Mutating a nanobody against the MG323 homolog RCK domain

The target is the RCK N-terminal domain of the uncharacterized MG323 homolog from Mycoplasma pneumoniae: RADFCIIGLGRFGMQVAHSLKENNFTLVLIDNDQHKTNTAAQEFDHVVCCDGSNLTALAELQLEEFSAVIVGVTNIEASIMICANLRELGQKNIIARAKNEVHNRVLRTMGIREALI

The starting nanobody, numbered sequentially rather than by an antibody scheme, is: ELQLVESGGGLVQAGGSLTVSCAASGRSLSAFIMGWSRQAPGKERELVAGITSGGRTNYADSVKGRFTISRDNAKNTLYLQMNSLKPEDTAMYYCAAAPIFRARRLEEESVDYWGQGTQVTVSG

In silico complex, binder last:
Amino acid sequence: RADFCIIGLGRFGMQVAHSLKENNFTLVLIDNDQHKTNTAAQEFDHVVCCDGSNLTALAELQLEEFSAVIVGVTNIEASIMICANLRELGQKNIIARAKNEVHNRVLRTMGIREALI
Amino acid sequence: ELQLVESGGGLVQAGGSLTVSCAASGRSLSAFIMGWSRQAPGKERELVAGITSGGRTNYADSVKGRFTISRDNAKNTLYLQMNSLKPEDTAMYYCAAAPIFRARRLEEESVDYWGQGTQVTVSG
Repeated sequence: RADFCIIGLGRFGMQVAHSLKENNFTLVLIDNDQHKTNTAAQEFDHVVCCDGSNLTALAELQLEEFSAVIVGVTNIEASIMICANLRELGQKNIIARAKNEVHNRVLRTMGIREALI
Repeated sequence: ELQLVESGGGLVQAGGSLTVSCAASGRSLSAFIMGWSRQAPGKERELVAGITSGGRTNYADSVKGRFTISRDNAKNTLYLQMNSLKPEDTAMYYCAAAPIFRARRLEEESVDYWGQGTQVTVSG
């Protein structure tokens, strides 16, 4: 069983990925930007270029099999859509970066835990 | 569901080269760890090459340096380039896949999807 999935490979997402890799966890990394996924593929075994707001595409990855999914995207609308999709797909352990207090409040209303920095 | 169809097998002289292909349909290969297994007459099927979704590769010792696995996600196709072929490489070659959550790399016991196979025969 895979340990963690990270959606959003900006600065935050990559910092989390490197930390988890240093602790020998199995990771899947996801971003919709092919340049970011190509770069990450040089260091990580499992990297997928996928739009997390696309429910059908996310469903193919069977993310509910992961211990947790970490959402590190900075766009608030995308963050909320990705988290909603993960909930619909049955992921019970979603951790998300909040950009600001309003974003955090929405995530908490959805039952999403804030990422510890 | 993922369906895998191999092609490109045939007869080749020892020392020659051949590329076999595996066309995937039904789902994107990006969600899978991919590999090639082979089964020679009277032997058990064994994994000879694997490739992760991120493109990292691994090979059995018997083919290392001679075989190259690659994938083209745009064409949803997996390849095996076989160089310096030997008669002992004669086998049915199968495309194999497992979901990316299964493991870090493909293992024979963990394959979820198999193709029908393509015959490679090395003479001489």

Every structure and binding outcome here comes from computation, not experiment.

Binder I100 in CDR3 rests against target V28, while binder R104 hydrogen-bonds to target N24 and H46. How does I100N/R104N alter the interaction? The predicted interaction is diminished, so the starting design remains the template, the best design so far. No reliable pose emerges. Losing a hydrophobic contact may matter, but the mutations cannot be separated.

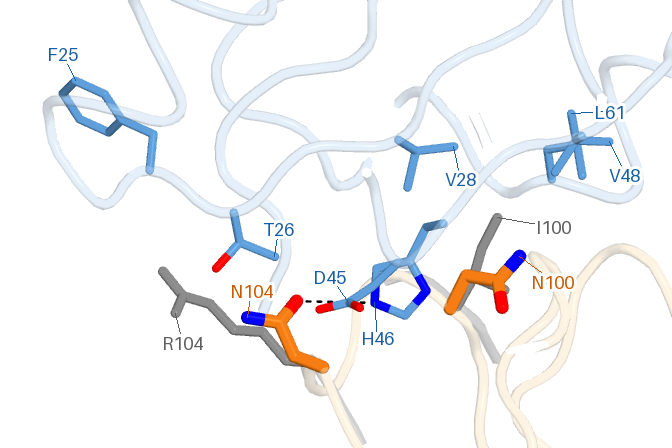
I100N/R104N near target V28, D45 and H46, with old side chains gray, new ones orange and target residues blue. Each close-up shows one of several predicted models, with close polar atoms joined by dashes; the text follows the consensus of the predictions, so the two can differ.

Binder R56 in CDR2 forms a salt bridge with target D45 and hydrogen-bonds to the Q42 and E43 backbones. Does R56N/R104L, which also replaces the arginine reaching target N24, help or hurt? Neither, by prediction, and the template stays. The candidate's pose is uncertain, leaving this tolerance unexplained.

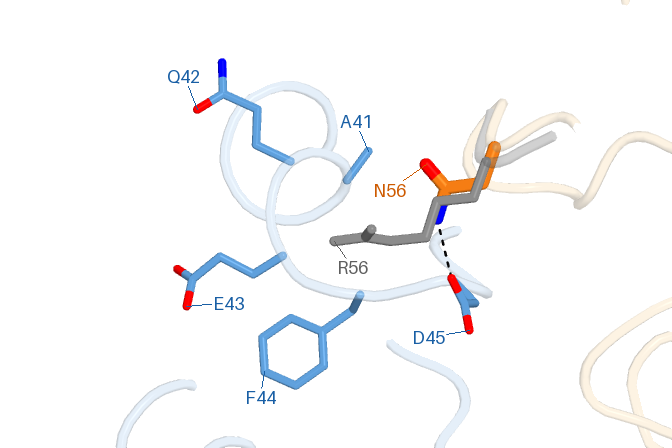
R56N beside target Q42, E43 and D45.

Binder S53 hydrogen-bonds to the target's V47 backbone, and binder F101 lies against target Q62, E65 and F66. Does S53G/F101Y bind better or worse than the template? Worse; predicted binding drops. Without a dependable pose, either the lost serine hydroxyl or the added tyrosine hydroxyl could be responsible.

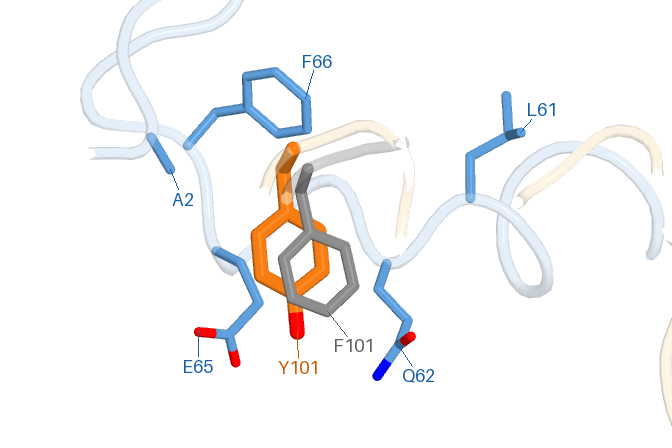
F101Y beside target Q62, E65 and F66.

Binder G54 bonds backbone to backbone with target D45, which binder G55 only grazes. Is the binder improved by G54I/G55N? It appears not; modelled binding worsens. The candidate cannot be placed reliably, and these larger residues may crowd the target or strain the loop.

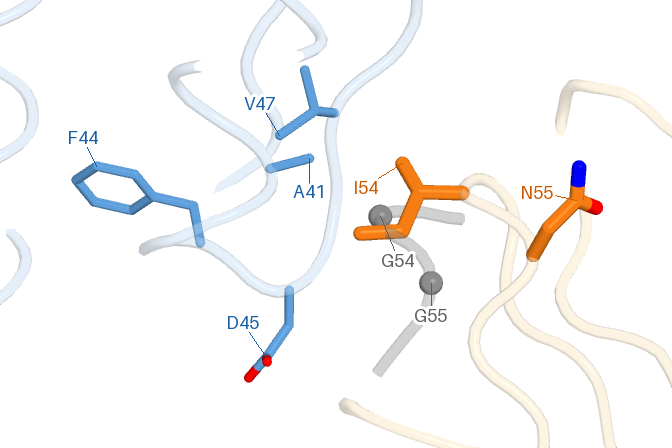
G54I/G55N beside target A41, F44, D45 and V47.

How does F101V, replacing the binder's ring against target Q62, E65 and F66, alter the interaction? It leaves the predicted interaction about the same and is not kept. Valine still meets target Q62 and F66 and adds a backbone bond to A2, while binder R102 and R104 gain contacts with target R1 and T26, respectively. These may offset the smaller side chain.

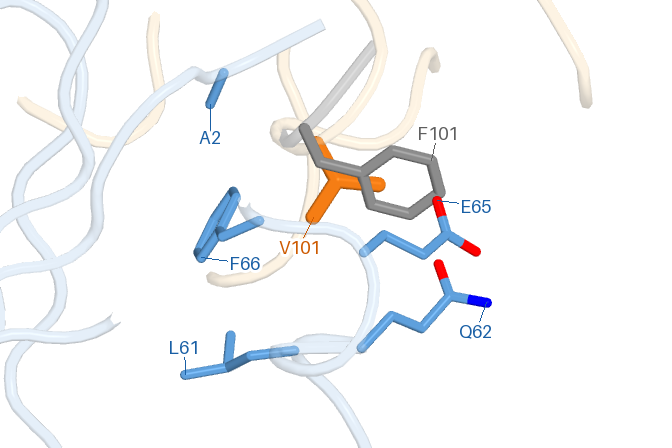
F101V among target A2, Q62 and F66.

F101Q swaps that same ring for a polar amide. Does it help or hurt? Neither, in the computed comparison, so F101 stays. There is no trustworthy pose to inspect, but the result suggests that this template does not depend on an aromatic residue here.

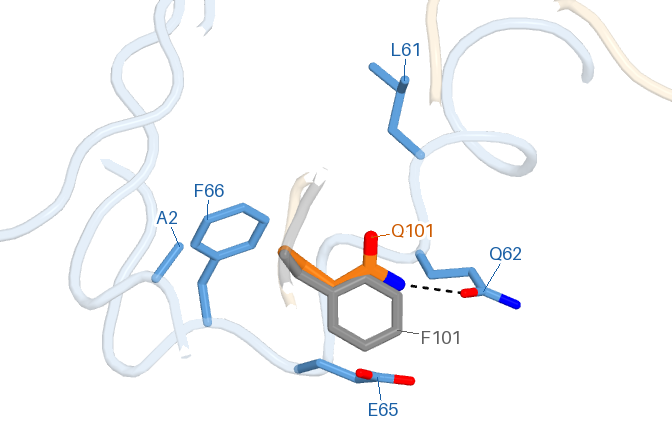
F101Q near target Q62, E65 and F66.

Binder R56 pairs with target D45 and reaches the Q42 and E43 backbones. Does R56K bind better or worse? Neither; predicted binding is about the same, and arginine stays. Lysine keeps the salt bridge and the E43 bond but loses the Q42 bond. It also no longer sits close to the target's like-charged K21, so gains and losses may cancel.

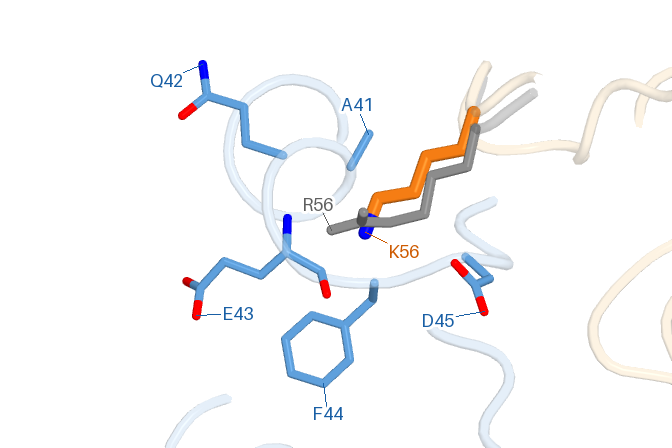
R56K beside target Q42, E43 and D45.

Binder S28 in CDR1 brushes target E60, and binder G54 holds target D45 through its backbone. Is the binder improved by S28K/G54S? It appears so; predicted binding improves, and this becomes the template. K28 remains peripheral, whereas S54 packs against target A41 and D45 and hydrogen-bonds along the backbone from F44 to V47. Serine's small polar side chain is the likelier contributor, although neither mutation is tested alone.

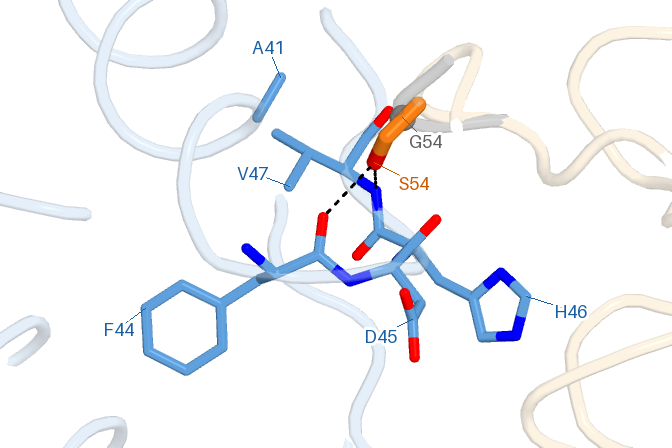
G54S beside target A41 and F44 through V47.

Binder S54 now lines that stretch of backbone, and binder R56 still pairs with target D45. How does S54R/R56V alter the interaction? The predicted interaction is greatly diminished. No convincing pose results. Arginine may be too bulky for the serine's place, and valine cannot form a salt bridge, but their shares are unknown.

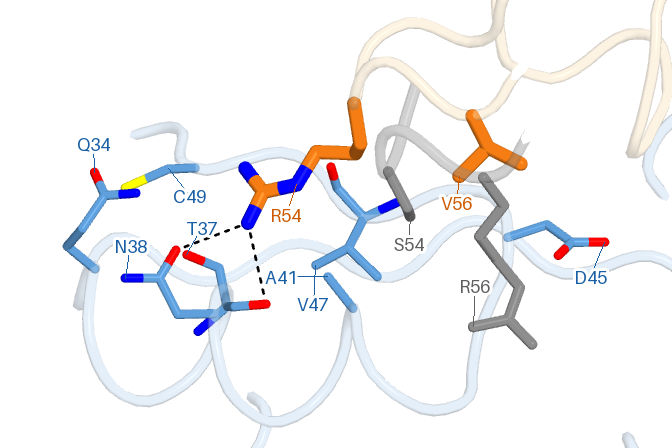
S54R/R56V near target N38, A41, D45 and V47.

Binder P99 in CDR3 only skims target Q62. Does P99H help or hurt? It is predicted to hurt. Histidine packs against target L61 and Q62 and bonds to the L61 backbone, but binder R27 loses its salt bridge to target E60 and binder F101 leaves Q62. The new contacts may come at the expense of more useful ones.

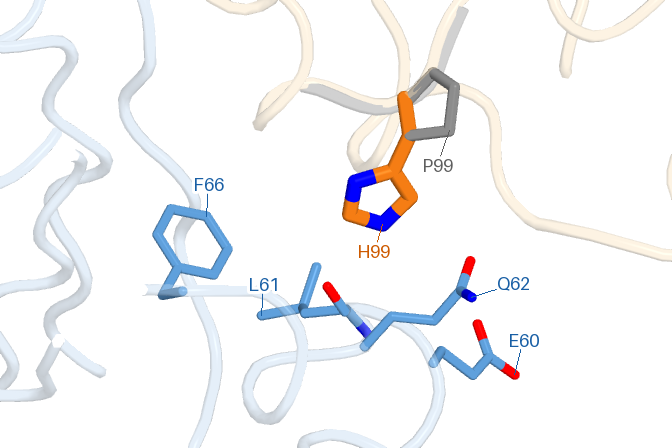
P99H beside target E60, L61 and Q62.

Binder A103 hydrogen-bonds through its backbone to target H46. Does A103G bind better or worse? Slightly better, by prediction, and it joins the template. The H46 bond persists and binder F101 gains a backbone bond to target A2, though binder I100 and R104 lose contacts with target H46 and N24, respectively. Removing the methyl group may let CDR3 settle a little more comfortably.

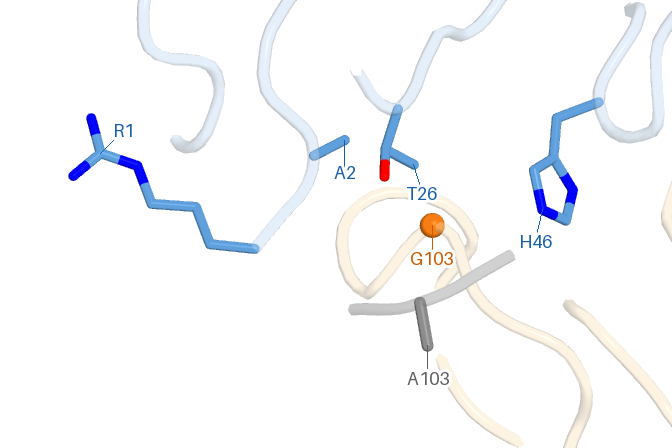
A103G near target A2, T26 and H46.

Binder F101 now bonds to target A2 while covering Q62, E65 and F66. Is the binder improved by F101R? It appears not; computed binding worsens. Arginine forms salt bridges with target D3 and E65, but loses the A2 and Q62 contacts and approaches the target's positive R1. Repulsion and the cost of burying charge may outweigh the new pairings.

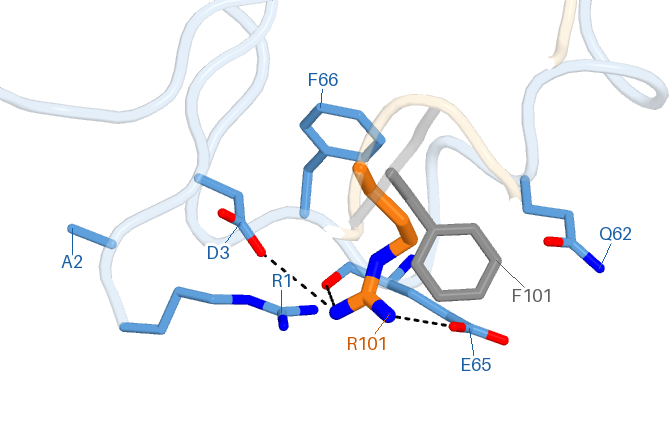
F101R among target R1, D3, E65 and F66.

Binder G103 meets target H46 through its backbone. How does G103H alter the interaction? The modelled interaction is diminished. That bond survives and nearby contacts appear, while binder R56 leaves target E43, so the contacts offer no clear explanation. Together with glycine's slight edge over alanine, this suggests that small residues suit the position.

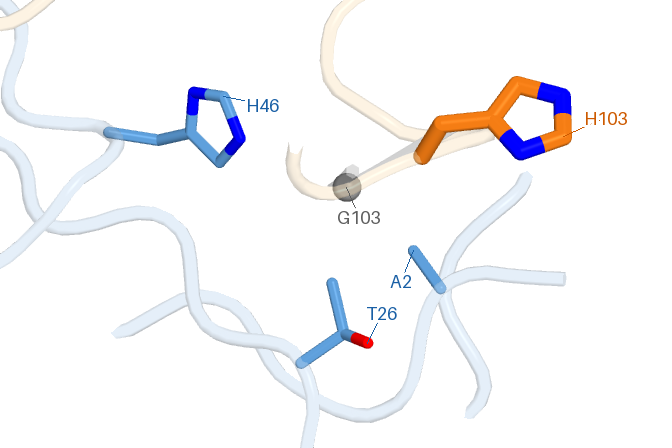
G103H near target A2, T26 and H46.

Binder I100 leans on target V28. Does I100L help or hurt? It helps predicted binding and is carried forward. Leucine reaches both V28 and H46 on the target's strands, while binder S53 gains contacts with target D45 and H46, and binder P99 with target Q62. Moving the branch farther from the backbone probably gives this hydrophobic side chain a better fit.

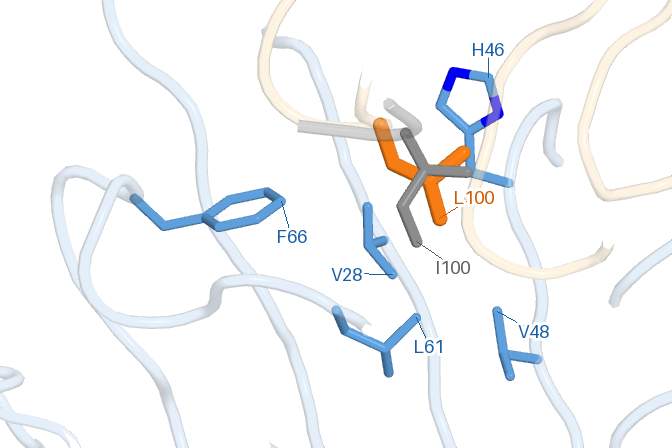
I100L beside target V28, H46 and V48.

Binder S53 lies against target H46 and hydrogen-bonds to D45, H46 and V47. Does S53L bind better or worse? Worse; expected binding drops. Leucine keeps the D45 bond and H46 packing, but both it and binder S54 lose their bonds to target H46 and V47. The serine hydroxyl likely helps organize this network.

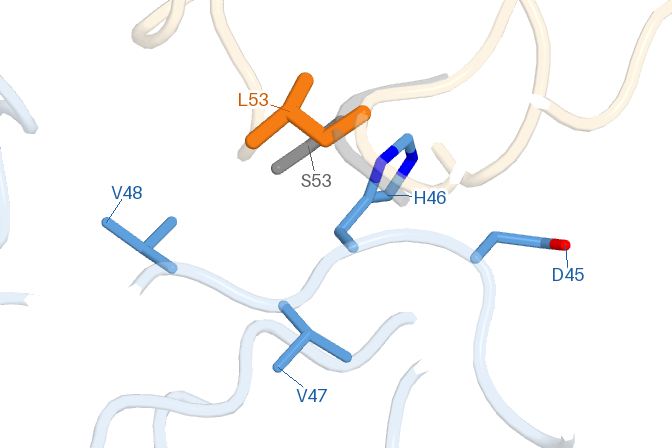
S53L along target D45 through V48.

Binder L100 covers target V28 and H46, and binder F101 covers target Q62, E65 and F66. Is the binder improved by L100V/F101Y? It appears not; predicted binding worsens sharply. Both positions keep their partners, but the contacts that binder S53 and P99 gained with leucine disappear. Shorter valine, the tyrosine hydroxyl or both may shift how the loops sit.

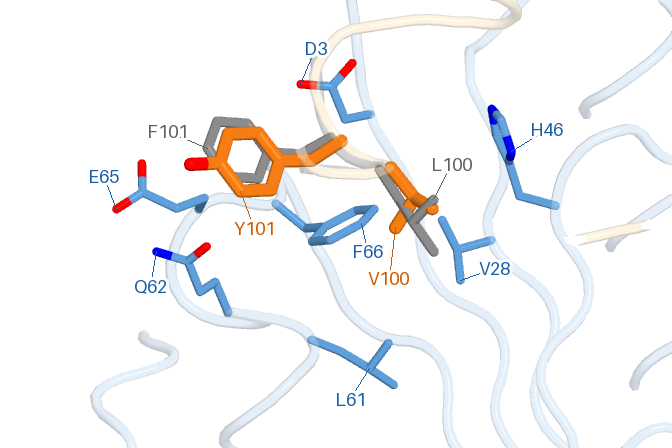
L100V/F101Y among target V28, H46, Q62, E65 and F66.

L100S puts a small polar residue where the binder's leucine meets target V28 and H46. How does it alter the interaction? The computed interaction is greatly diminished. No credible pose is found, but this lone mutation suggests that hydrophobic bulk matters here.

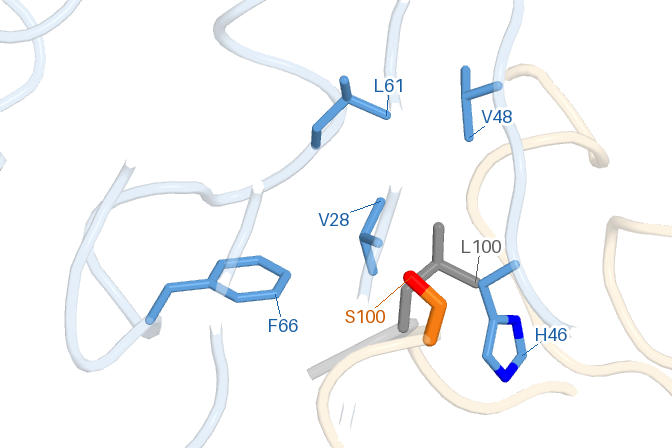
L100S near target V28, H46 and V48.

The best design carries S28K/G54S/I100L/A103G and is predicted to bind far better than the start, with moderate confidence in its modelled interface: ELQLVESGGGLVQAGGSLTVSCAASGRKLSAFIMGWSRQAPGKERELVAGITSSGRTNYADSVKGRFTISRDNAKNTLYLQMNSLKPEDTAMYYCAAAPLFRGRRLEEESVDYWGQGTQVTVSG

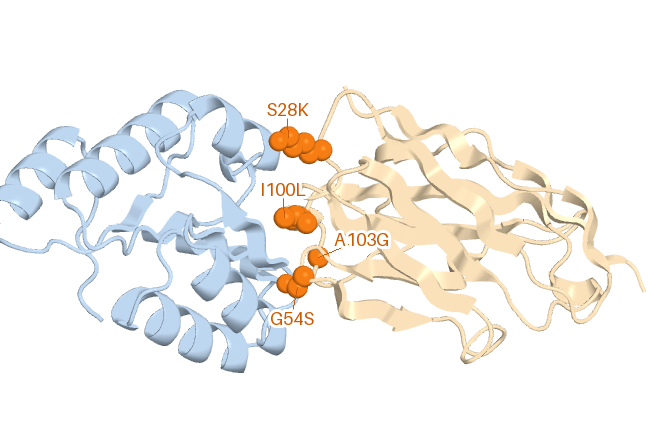
The final complex, with the target pale blue, the binder pale orange and side chains that differ from the start as orange spheres.

The predictions favor a binder that holds the target's D45 to V47 segment with both CDR2 and CDR3. In CDR2, they favor small hydrogen-bonding serines at 53 and 54, though the evidence for 54 comes from paired mutations. Arginine or lysine at 56 pairs with target D45, but that charge is not shown to be essential.

In CDR3, they favor leucine at 100 against target V28 and H46, proline at 99 and, slightly, glycine at 103. Binder F101 suits the target's Q62, E65 and F66 patch, although valine and glutamine are tolerated in the starting design. The predictions argue against a small polar residue at 100, arginine at 101, histidine at 99 or 103, and bulky residues at 53 and probably 54.